Fitting a minibinder to a diguanylate cyclase

How can a small protein cover a nonpolar patch while also satisfying the backbone groups of an exposed strand and the charged side chains nearby? That is the problem posed by this site on a diguanylate cyclase from a Xanthomonadaceae bacterium. All structures and binding effects here are computed, and none has been tested experimentally.

The target, possibly one domain of the enzyme: MAHECAQPLSLAFFDIDHFKSVNDTHGHDAGDRVLQTMGGILRDSVGGRDISARLGGEEFVVLFADRPPAEVEALVQRIRRQFEQEVAAFKVTVSAGVAHRQPGETLHLHLRRTDVALYEAKRAGRDRLAVSSGAATETTG

The starting binder, 64 residues long: RRIADMELIETDDPNVKIIKIFYEDGSTAELIVEYDKDGPFVHNFDSGSLSKDDLAKVFEKFLL

A model of the two together, with the target as the first chain:
Amino acid sequence: MAHECAQPLSLAFFDIDHFKSVNDTHGHDAGDRVLQTMGGILRDSVGGRDISARLGGEEFVVLFADRPPAEVEALVQRIRRQFEQEVAAFKVTVSAGVAHRQPGETLHLHLRRTDVALYEAKRAGRDRLAVSSGAATETTG
Amino acid sequence: RRIADMELIETDDPNVKIIKIFYEDGSTAELIVEYDKDGPFVHNFDSGSLSKDDLAKVFEKFLL
């Protein structure tokens, strides 16, 4: 598309499931390798105007700019599966929450909906993506 | 706690900048921003306490 009439914006939060247990079972060098793996996958997966960040110990955020919502959801699932494959020795998974920006929504409210989606992924059993919609959050294992 | 000011600080590495956040209670937080061909990558350097509300303010001021 040569010109955009609207600019999609999506947020994803990732939180590594049971990260304390990885450190407790395999030592903190293993935990550091798990964090480095997630950070590397995110750096390799983002581009253009996307922004990725690590927040505290085991939580990561990505802002996806100018990408269709379905593409964002597929990429988040691919990131989760690649993570699981690359850290398979530790049997660790990652939960994700996604929200797509609604018309007129502030970034603050958008981040809050994304955080709620992450919470819902964790509450539904972890190791999954939950997507906020305006009315209900969908989860996908 | 409430943000009093935020600063974007250049470092010796032109691909690395620091966002420093000053809170009204006198405390601070720092974020490291690394730039490469794929855009900025932000990580929270040992502060451990940056809220998602504060992250929104950082994104709005410096990254969006």

In the starting model, the binder's fourth strand pairs with target Ser52 and Arg54, while its helix lies against target Ile51, Leu63 and Leu107. Each round alters the template, meaning the best design so far.

Round 1. Binder Glu34 forms a salt bridge with target Arg43, while binder Val42 makes backbone hydrogen bonds to target Ser52 and Arg54 and touches Ala53. Is Glu34His with Val42Ala harmful or helpful?

Result: Neither, by prediction, so the template stays. The binder shifts, His34 finds no steady partner, and Ala42 only grazes target Ile51 and Ser52. A new backbone bond from binder Leu50 to target Leu55 may offset the losses.

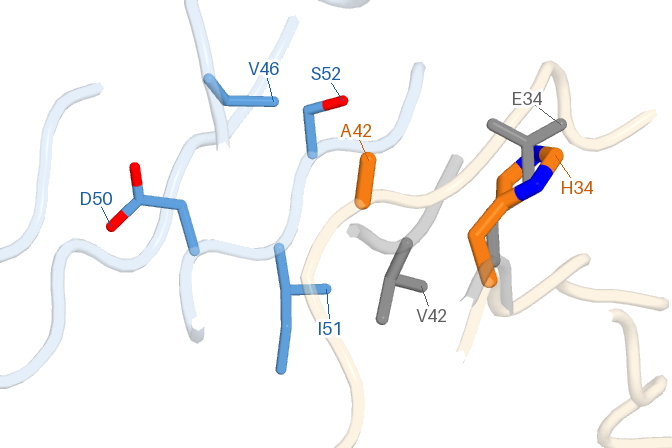
Val42Ala and Glu34His near target Val46, Asp50, Ile51 and Ser52, with the old binder overlaid on the new pose, old side chains gray, new ones orange and target residues blue. Throughout, dashed lines are the polar contacts of just the one model drawn; the text goes by what most predictions agree on, which may be fewer bonds.

Round 2. Binder Val42 pairs with the target strand, Ala56 touches target Leu107 and His108, and binder Glu60 touches target Leu107. Can the Val42Trp, Ala56Tyr, Glu60Met variant out-bind the template?

Result: No, it ties in the prediction and is set aside. In a shifted pose, Tyr56 reaches target Leu11, Leu63, Leu107 and Leu111 and hydrogen-bonds to His110, while Met60 makes little contact. Trp42 loses the backbone bonds, perhaps cancelling the added packing.

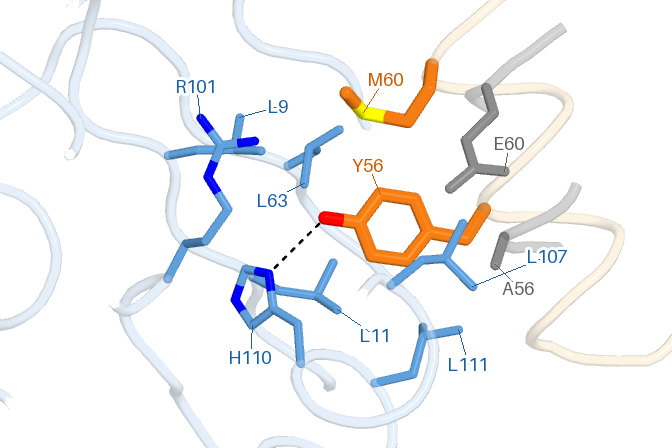
Ala56Tyr and Glu60Met among target Leu9, Leu11, Leu63, Arg101, Leu107, His110 and Leu111.

Round 3. Val42Glu alone puts a charge where the binder's valine meets target Ala53. Which word fits its binding: stronger or weaker?

Result: Neither; it is predicted to be about equal, and the template stands. The binder moves, leaving Glu42 without steady contact and breaking the Glu34 salt bridge to target Arg43. These losses do not explain the tie.

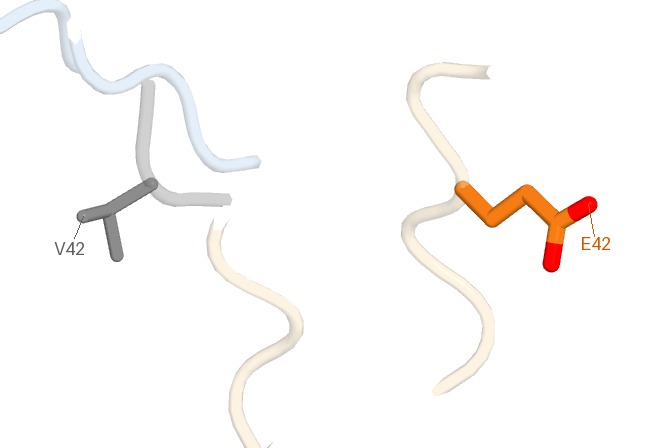
Val42Glu, with the old binder overlaid on the new pose and no target residue near enough to draw.

Round 4. Binder Val42 rests on target Ala53, and binder Leu63, at the helix end, on target Ile51. Plainly, does Val42Ile with Leu63Phe help or harm binding?

Result: It helps, the models predict, and the pair enters the template. Ile42 keeps both backbone bonds and joins Phe63 on target Ile51. Binder Pro40 also packs there and gains a backbone bond to target Ser52. Fuller nonpolar coverage probably helps, though neither substitution can be credited alone.

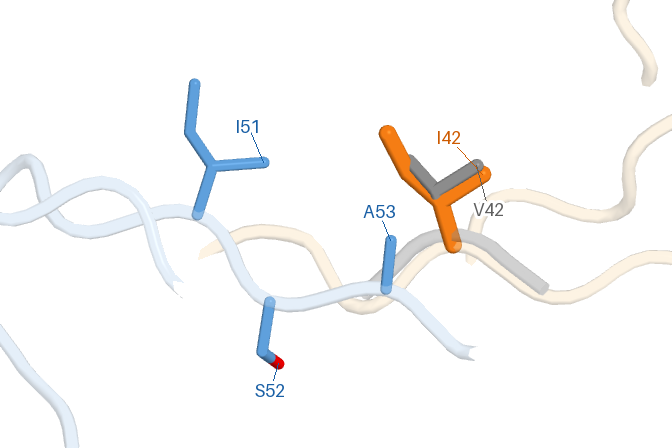
Val42Ile beside target Ile51, Ser52 and Ala53.

Round 5. Binder Asp38, in a loop, touches target Val46, while binder Ala56 and Glu60 touch target Leu107. Is the combination Asp38Ser, Ala56Asn and Glu60Met harmful or helpful?

Result: Neither, apparently, in the models, and it is dropped. Ser38 hydrogen-bonds to the backbone of target Arg43, Asn56 adds target Leu111, and Met60 stays on target Leu107. Losses elsewhere, including binder Asp53's bond to target His108, may balance the gains.

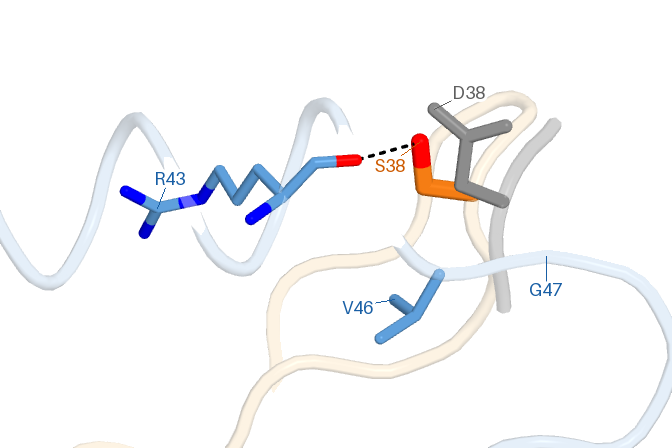
Asp38Ser beside target Arg43, Val46 and Gly47.

Round 6. Binder Gly39, on the fourth strand, only brushes target Asp50. Can the Gly39Val variant out-bind the template?

Result: Yes, by a large predicted margin, and it becomes the template. Val39 packs against Val46 and Gly47 in a target loop, and binder Phe41 gains contact with target Gly39 and Ala53. Valine probably fills space that glycine leaves empty, and its branched side chain may also steady the strand.

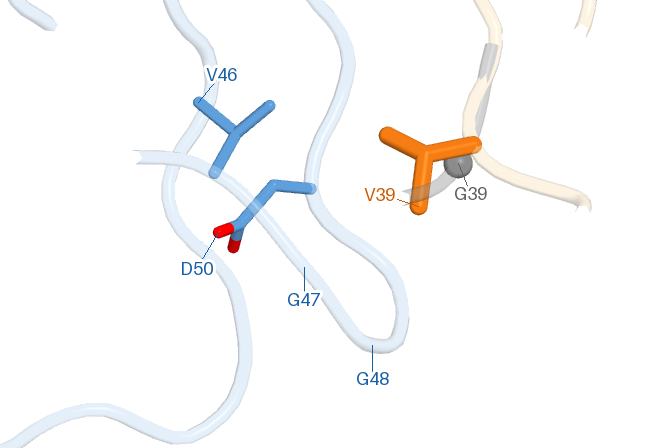
Gly39Val beside target Val46, Gly47, Gly48 and Asp50.

Round 7. Binder Asn15, in a loop, has no steady target contact. Lys52, on the binder's helix, touches target Phe13 and Leu55 and forms salt bridges with target Glu59 and Asp115. With Asn15Asp and Lys52Pro, is binding stronger or weaker?

Result: Neither; computed binding is about equal, so the template remains. Asp15 stays uninvolved and Pro52 merely grazes target Leu111. The lost salt bridges may be worth little, since pairing charges means partly stripping them of water.

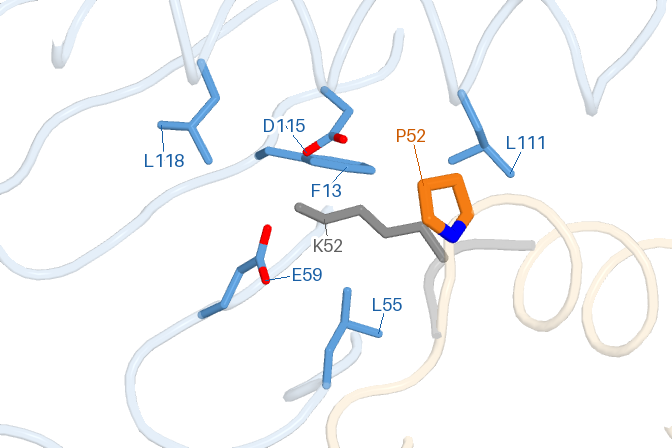
Lys52Pro with target Phe13, Leu55, Glu59, Leu111 and Asp115.

Round 8. Binder Glu34 pairs with target Arg43, and binder Phe41 sits against target Gly39, Ser52, Ala53 and Phe60. Binder His43 skims target Arg43 and Arg54. Do Glu34Phe, Phe41Tyr and His43Tyr together help or harm?

Result: They harm predicted binding greatly and are discarded. Phe34 loses the salt bridge and Tyr41 retains only target Ser52, although Tyr43 meets target Arg54. The added hydroxyl at 41 may suit that niche poorly, but its effect is not isolated.

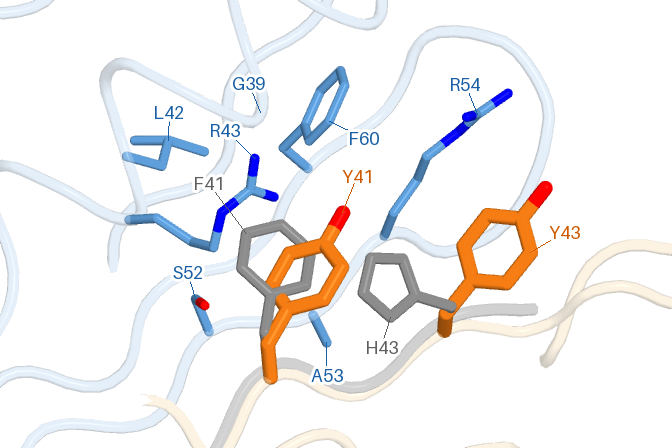
Phe41Tyr and His43Tyr among target Gly39, Arg43, Ser52, Ala53, Arg54 and Phe60.

Round 9. Binder Pro40 and Ile42 flank Phe41 in its niche, bonding to the target backbone and touching target Ile51 and Ala53, respectively. Is the set Pro40Phe, Phe41Leu and Ile42Val harmful or helpful?

Result: Very harmful, by prediction, and the template stays. Phe40 and Val42 keep their backbone bonds, but Phe40 leaves target Ile51 and Leu41 touches only target Arg43. Binder Asn44 and Leu50 also lose bonds to target Leu55. Strand pairing seems to need well-fitted side chains around it.

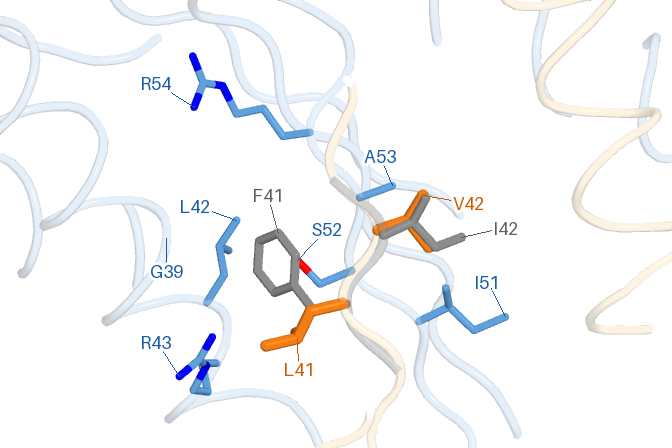
Phe41Leu and Ile42Val near target Arg43, Ile51, Ser52, Ala53 and Arg54.

Round 10. Binder Leu50, in a loop, packs against target Leu55 and bonds to its backbone. Binder Lys52 bridges target Glu59 and Asp115, and binder Phe63 covers target Ile51. Can the Leu50Gln, Lys52Arg, Phe63Glu variant out-bind the template?

Result: No, it is predicted to fall far short and is not kept. Arg52 preserves the salt bridges, but Gln50 and Glu63 lose steady contact, and binder Asn44 loses its bonds to the target backbone. Polar groups facing nonpolar surfaces are a likely cause.

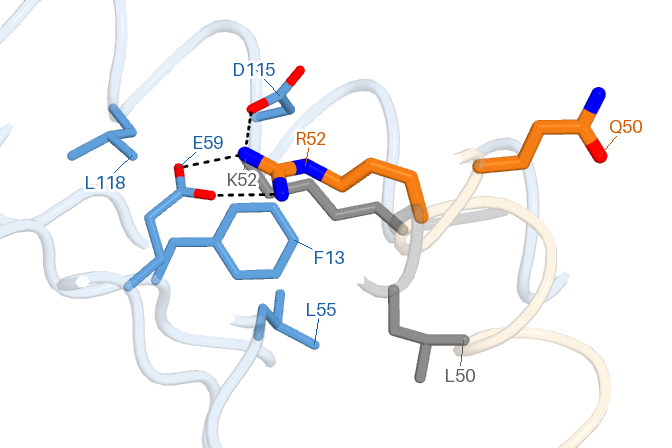
Lys52Arg and Leu50Gln with target Phe13, Leu55, Glu59 and Asp115.

Round 11. Binder Glu34 pairs with target Arg43, and binder Lys52 with target Glu59 and Asp115. Which word describes binding after Glu34Asp and Lys52Phe: stronger or weaker?

Result: Neither; it is modelled as about equal, leaving the template unchanged. Asp34 keeps its salt bridge, while Phe52 lies against target Phe13, Leu111, Arg112 and Asp115. Again, the charge at binder position 52 appears dispensable.

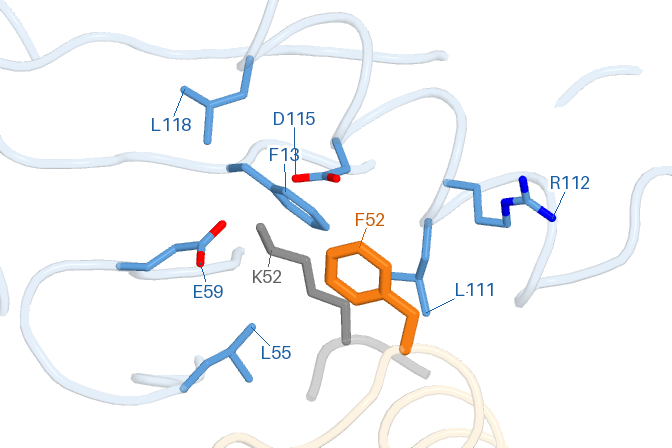
Lys52Phe among target Phe13, Glu59, Leu111, Arg112 and Asp115.

Round 12. On the binder's helix, Phe59 contacts target Ile51, Leu63 and Leu107, and its neighbor Glu60 shares the last of these. Put plainly, does Phe59Met with Glu60Leu help or harm?

Result: It harms predicted binding, so the template holds. Leu60 touches target Met1 and Leu107, but Met59 keeps only target Ile51. A flexible methionine may cover this patch less well than the ring does.

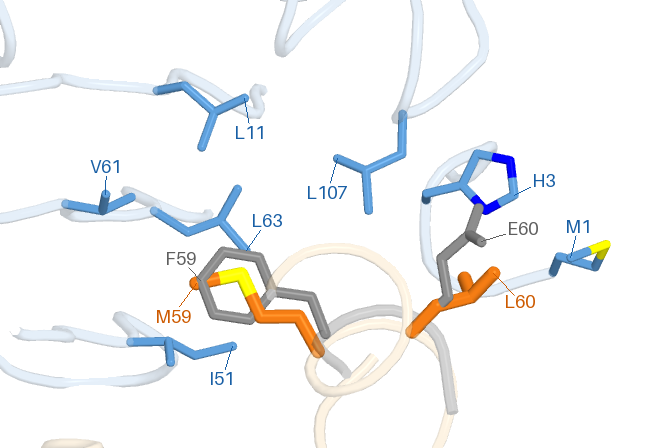
Phe59Met and Glu60Leu near target Met1, Ile51, Leu63 and Leu107.

Round 13. Binder Asn44 hydrogen-bonds to the backbone of target Arg54 and Leu55, and binder Leu50 also holds target Leu55. Binder Phe59 spans target Ile51, Leu63 and Leu107. Are Asn44Pro, Leu50Ile and Phe59Leu together harmful or helpful?

Result: Helpful, the prediction says, and all three join the template. Pro44 loses the hydrogen bonds but still touches target Leu55, Ile50 keeps the leucine's contacts, and Leu59 retains target Ile51 and Leu107. The contacts do not explain the gain. Proline may stiffen the backbone in a useful shape, but the credit cannot be divided.

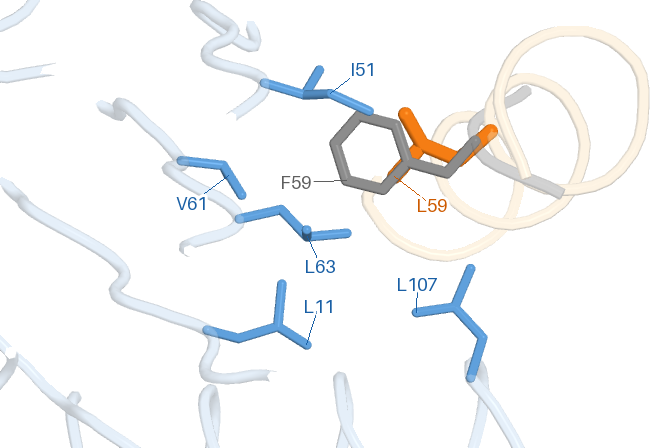
Phe59Leu among target Leu11, Ile51, Val61, Leu63 and Leu107.

Round 14. Binder Val39 meets target Val46 and Gly47, binder His43 brushes target Arg54, and binder Leu59 links target Ile51 and Leu107. Can the Val39Ile, His43Asp, Leu59Ile variant out-bind the template?

Result: No, its computed binding falls short, and it is dropped. Ile39 keeps the loop contacts and Asp43 gains a salt bridge with target Arg54. However, Ile59 loses target Ile51 and binder Pro44 loses target Leu55, so lost packing may outweigh the new charge pair.

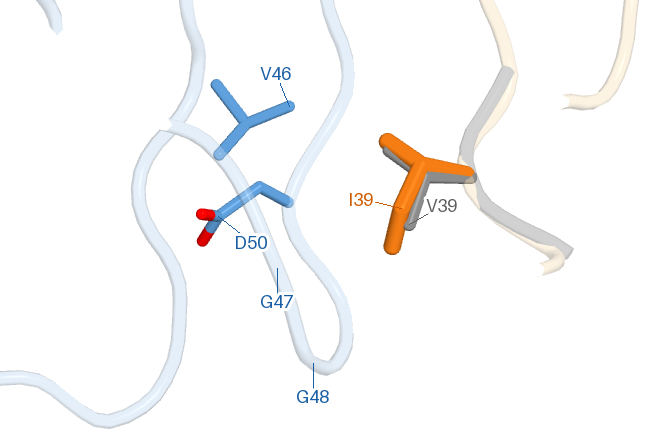
Val39Ile beside target Val46, Gly47, Gly48 and Asp50.

Round 15. Binder Phe41 now lies across target Ser52, Ala53 and Arg54. Does Phe41Glu make binding stronger or weaker?

Result: Much weaker, by prediction, and the template is retained. The variant cannot be placed reliably on the target, so its contacts are unknown. This lone substitution suggests that the nonpolar ring matters, consistent with the setbacks in variants carrying tyrosine or leucine here.

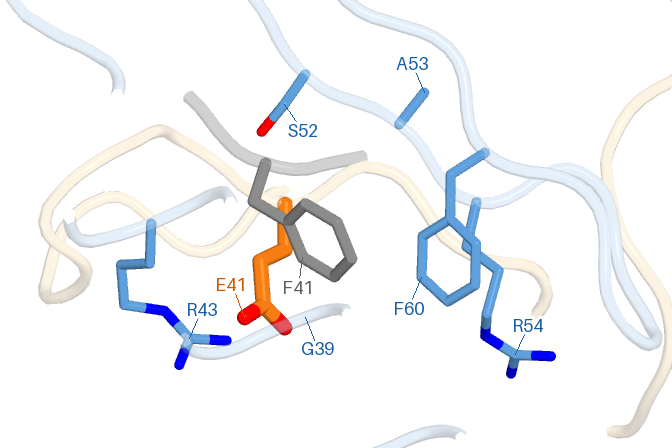
Phe41Glu overlaid on the template's pose, near target Gly39, Arg43, Ser52, Ala53, Arg54 and Phe60.

Round 16. Binder Lys52 touches target Phe13 and Leu55 while bridging Glu59 and Asp115, and binder Glu60 rests on target Leu107. Does Lys52Pro with Glu60Leu help or harm?

Result: Neither, really, in the models, and the template stays. Pro52 keeps target Phe13 and Leu55 without the salt bridges, and Leu60 keeps target Leu107. Neither charge seems necessary.

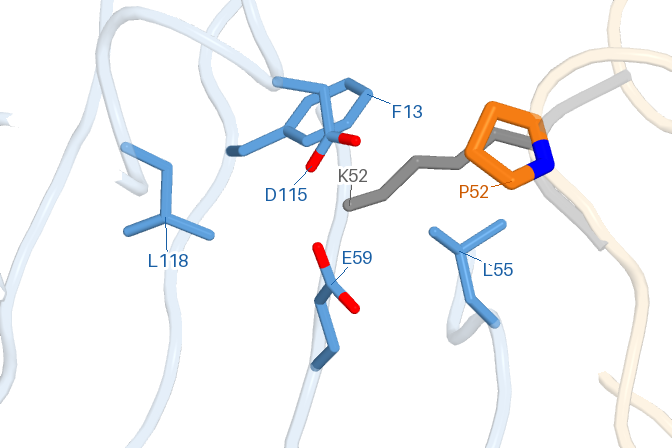
Lys52Pro near target Phe13, Leu55, Glu59, Asp115 and Leu118.

Round 17. Binder Lys52 starts with the same packing and salt bridges. Is Lys52Pro on its own harmful or helpful?

Result: Neither, apparently; predicted binding is about level, so lysine stays. Pro52 touches only target Phe13. With no other substitution to mask a loss, this is the clearest sign that these salt bridges bring little net benefit.

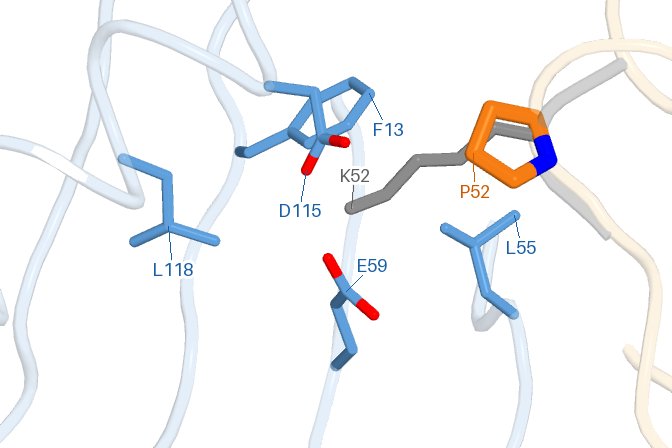
Lys52Pro alone, with target Phe13, Leu55, Glu59, Asp115 and Leu118.

The best design overall is the template from round 13, carrying Gly39Val, Val42Ile, Asn44Pro, Leu50Ile, Phe59Leu and Leu63Phe. Its interface is modelled with confidence, and it is predicted to bind far better than the starting binder.

Its sequence: RRIADMELIETDDPNVKIIKIFYEDGSTAELIVEYDKDVPFIHPFDSGSISKDDLAKVLEKFFL

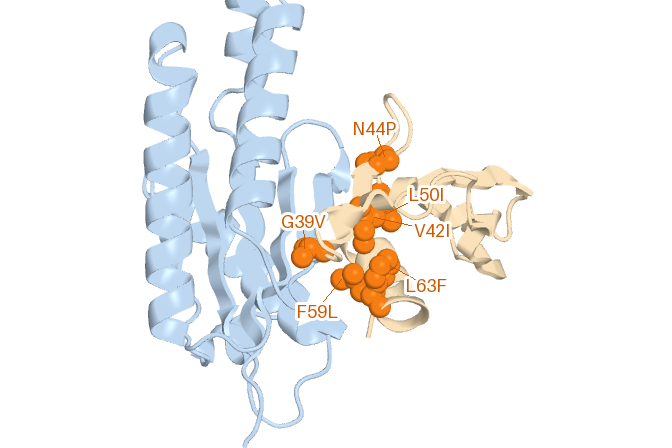
The final complex, with the target pale blue, the binder pale orange and side chains that differ from the start as orange spheres.

What does this target want from a binder? The predictions favor a strand whose backbone pairs with target Ser52 and Arg54, here through binder Pro40 and Ile42, with well-fitted nonpolar side chains alongside. The firmest evidence supports valine at binder position 39, against the target loop, and phenylalanine at 41, across the target strand. Grouped substitutions also favor binder Pro44 and Ile50 on target Leu55, binder Leu59 reaching both target Ile51 and Leu107, and binder Phe63 on target Ile51.

The predictions argue against replacing binder Phe41, placing polar residues at binder positions 50 and 63 together, or trading packing for a salt bridge. Alanine, tryptophan and glutamate at binder position 42 each accompany a shifted pose without gain. Binder position 52 is permissive, accepting proline or phenylalanine with little change in expected binding.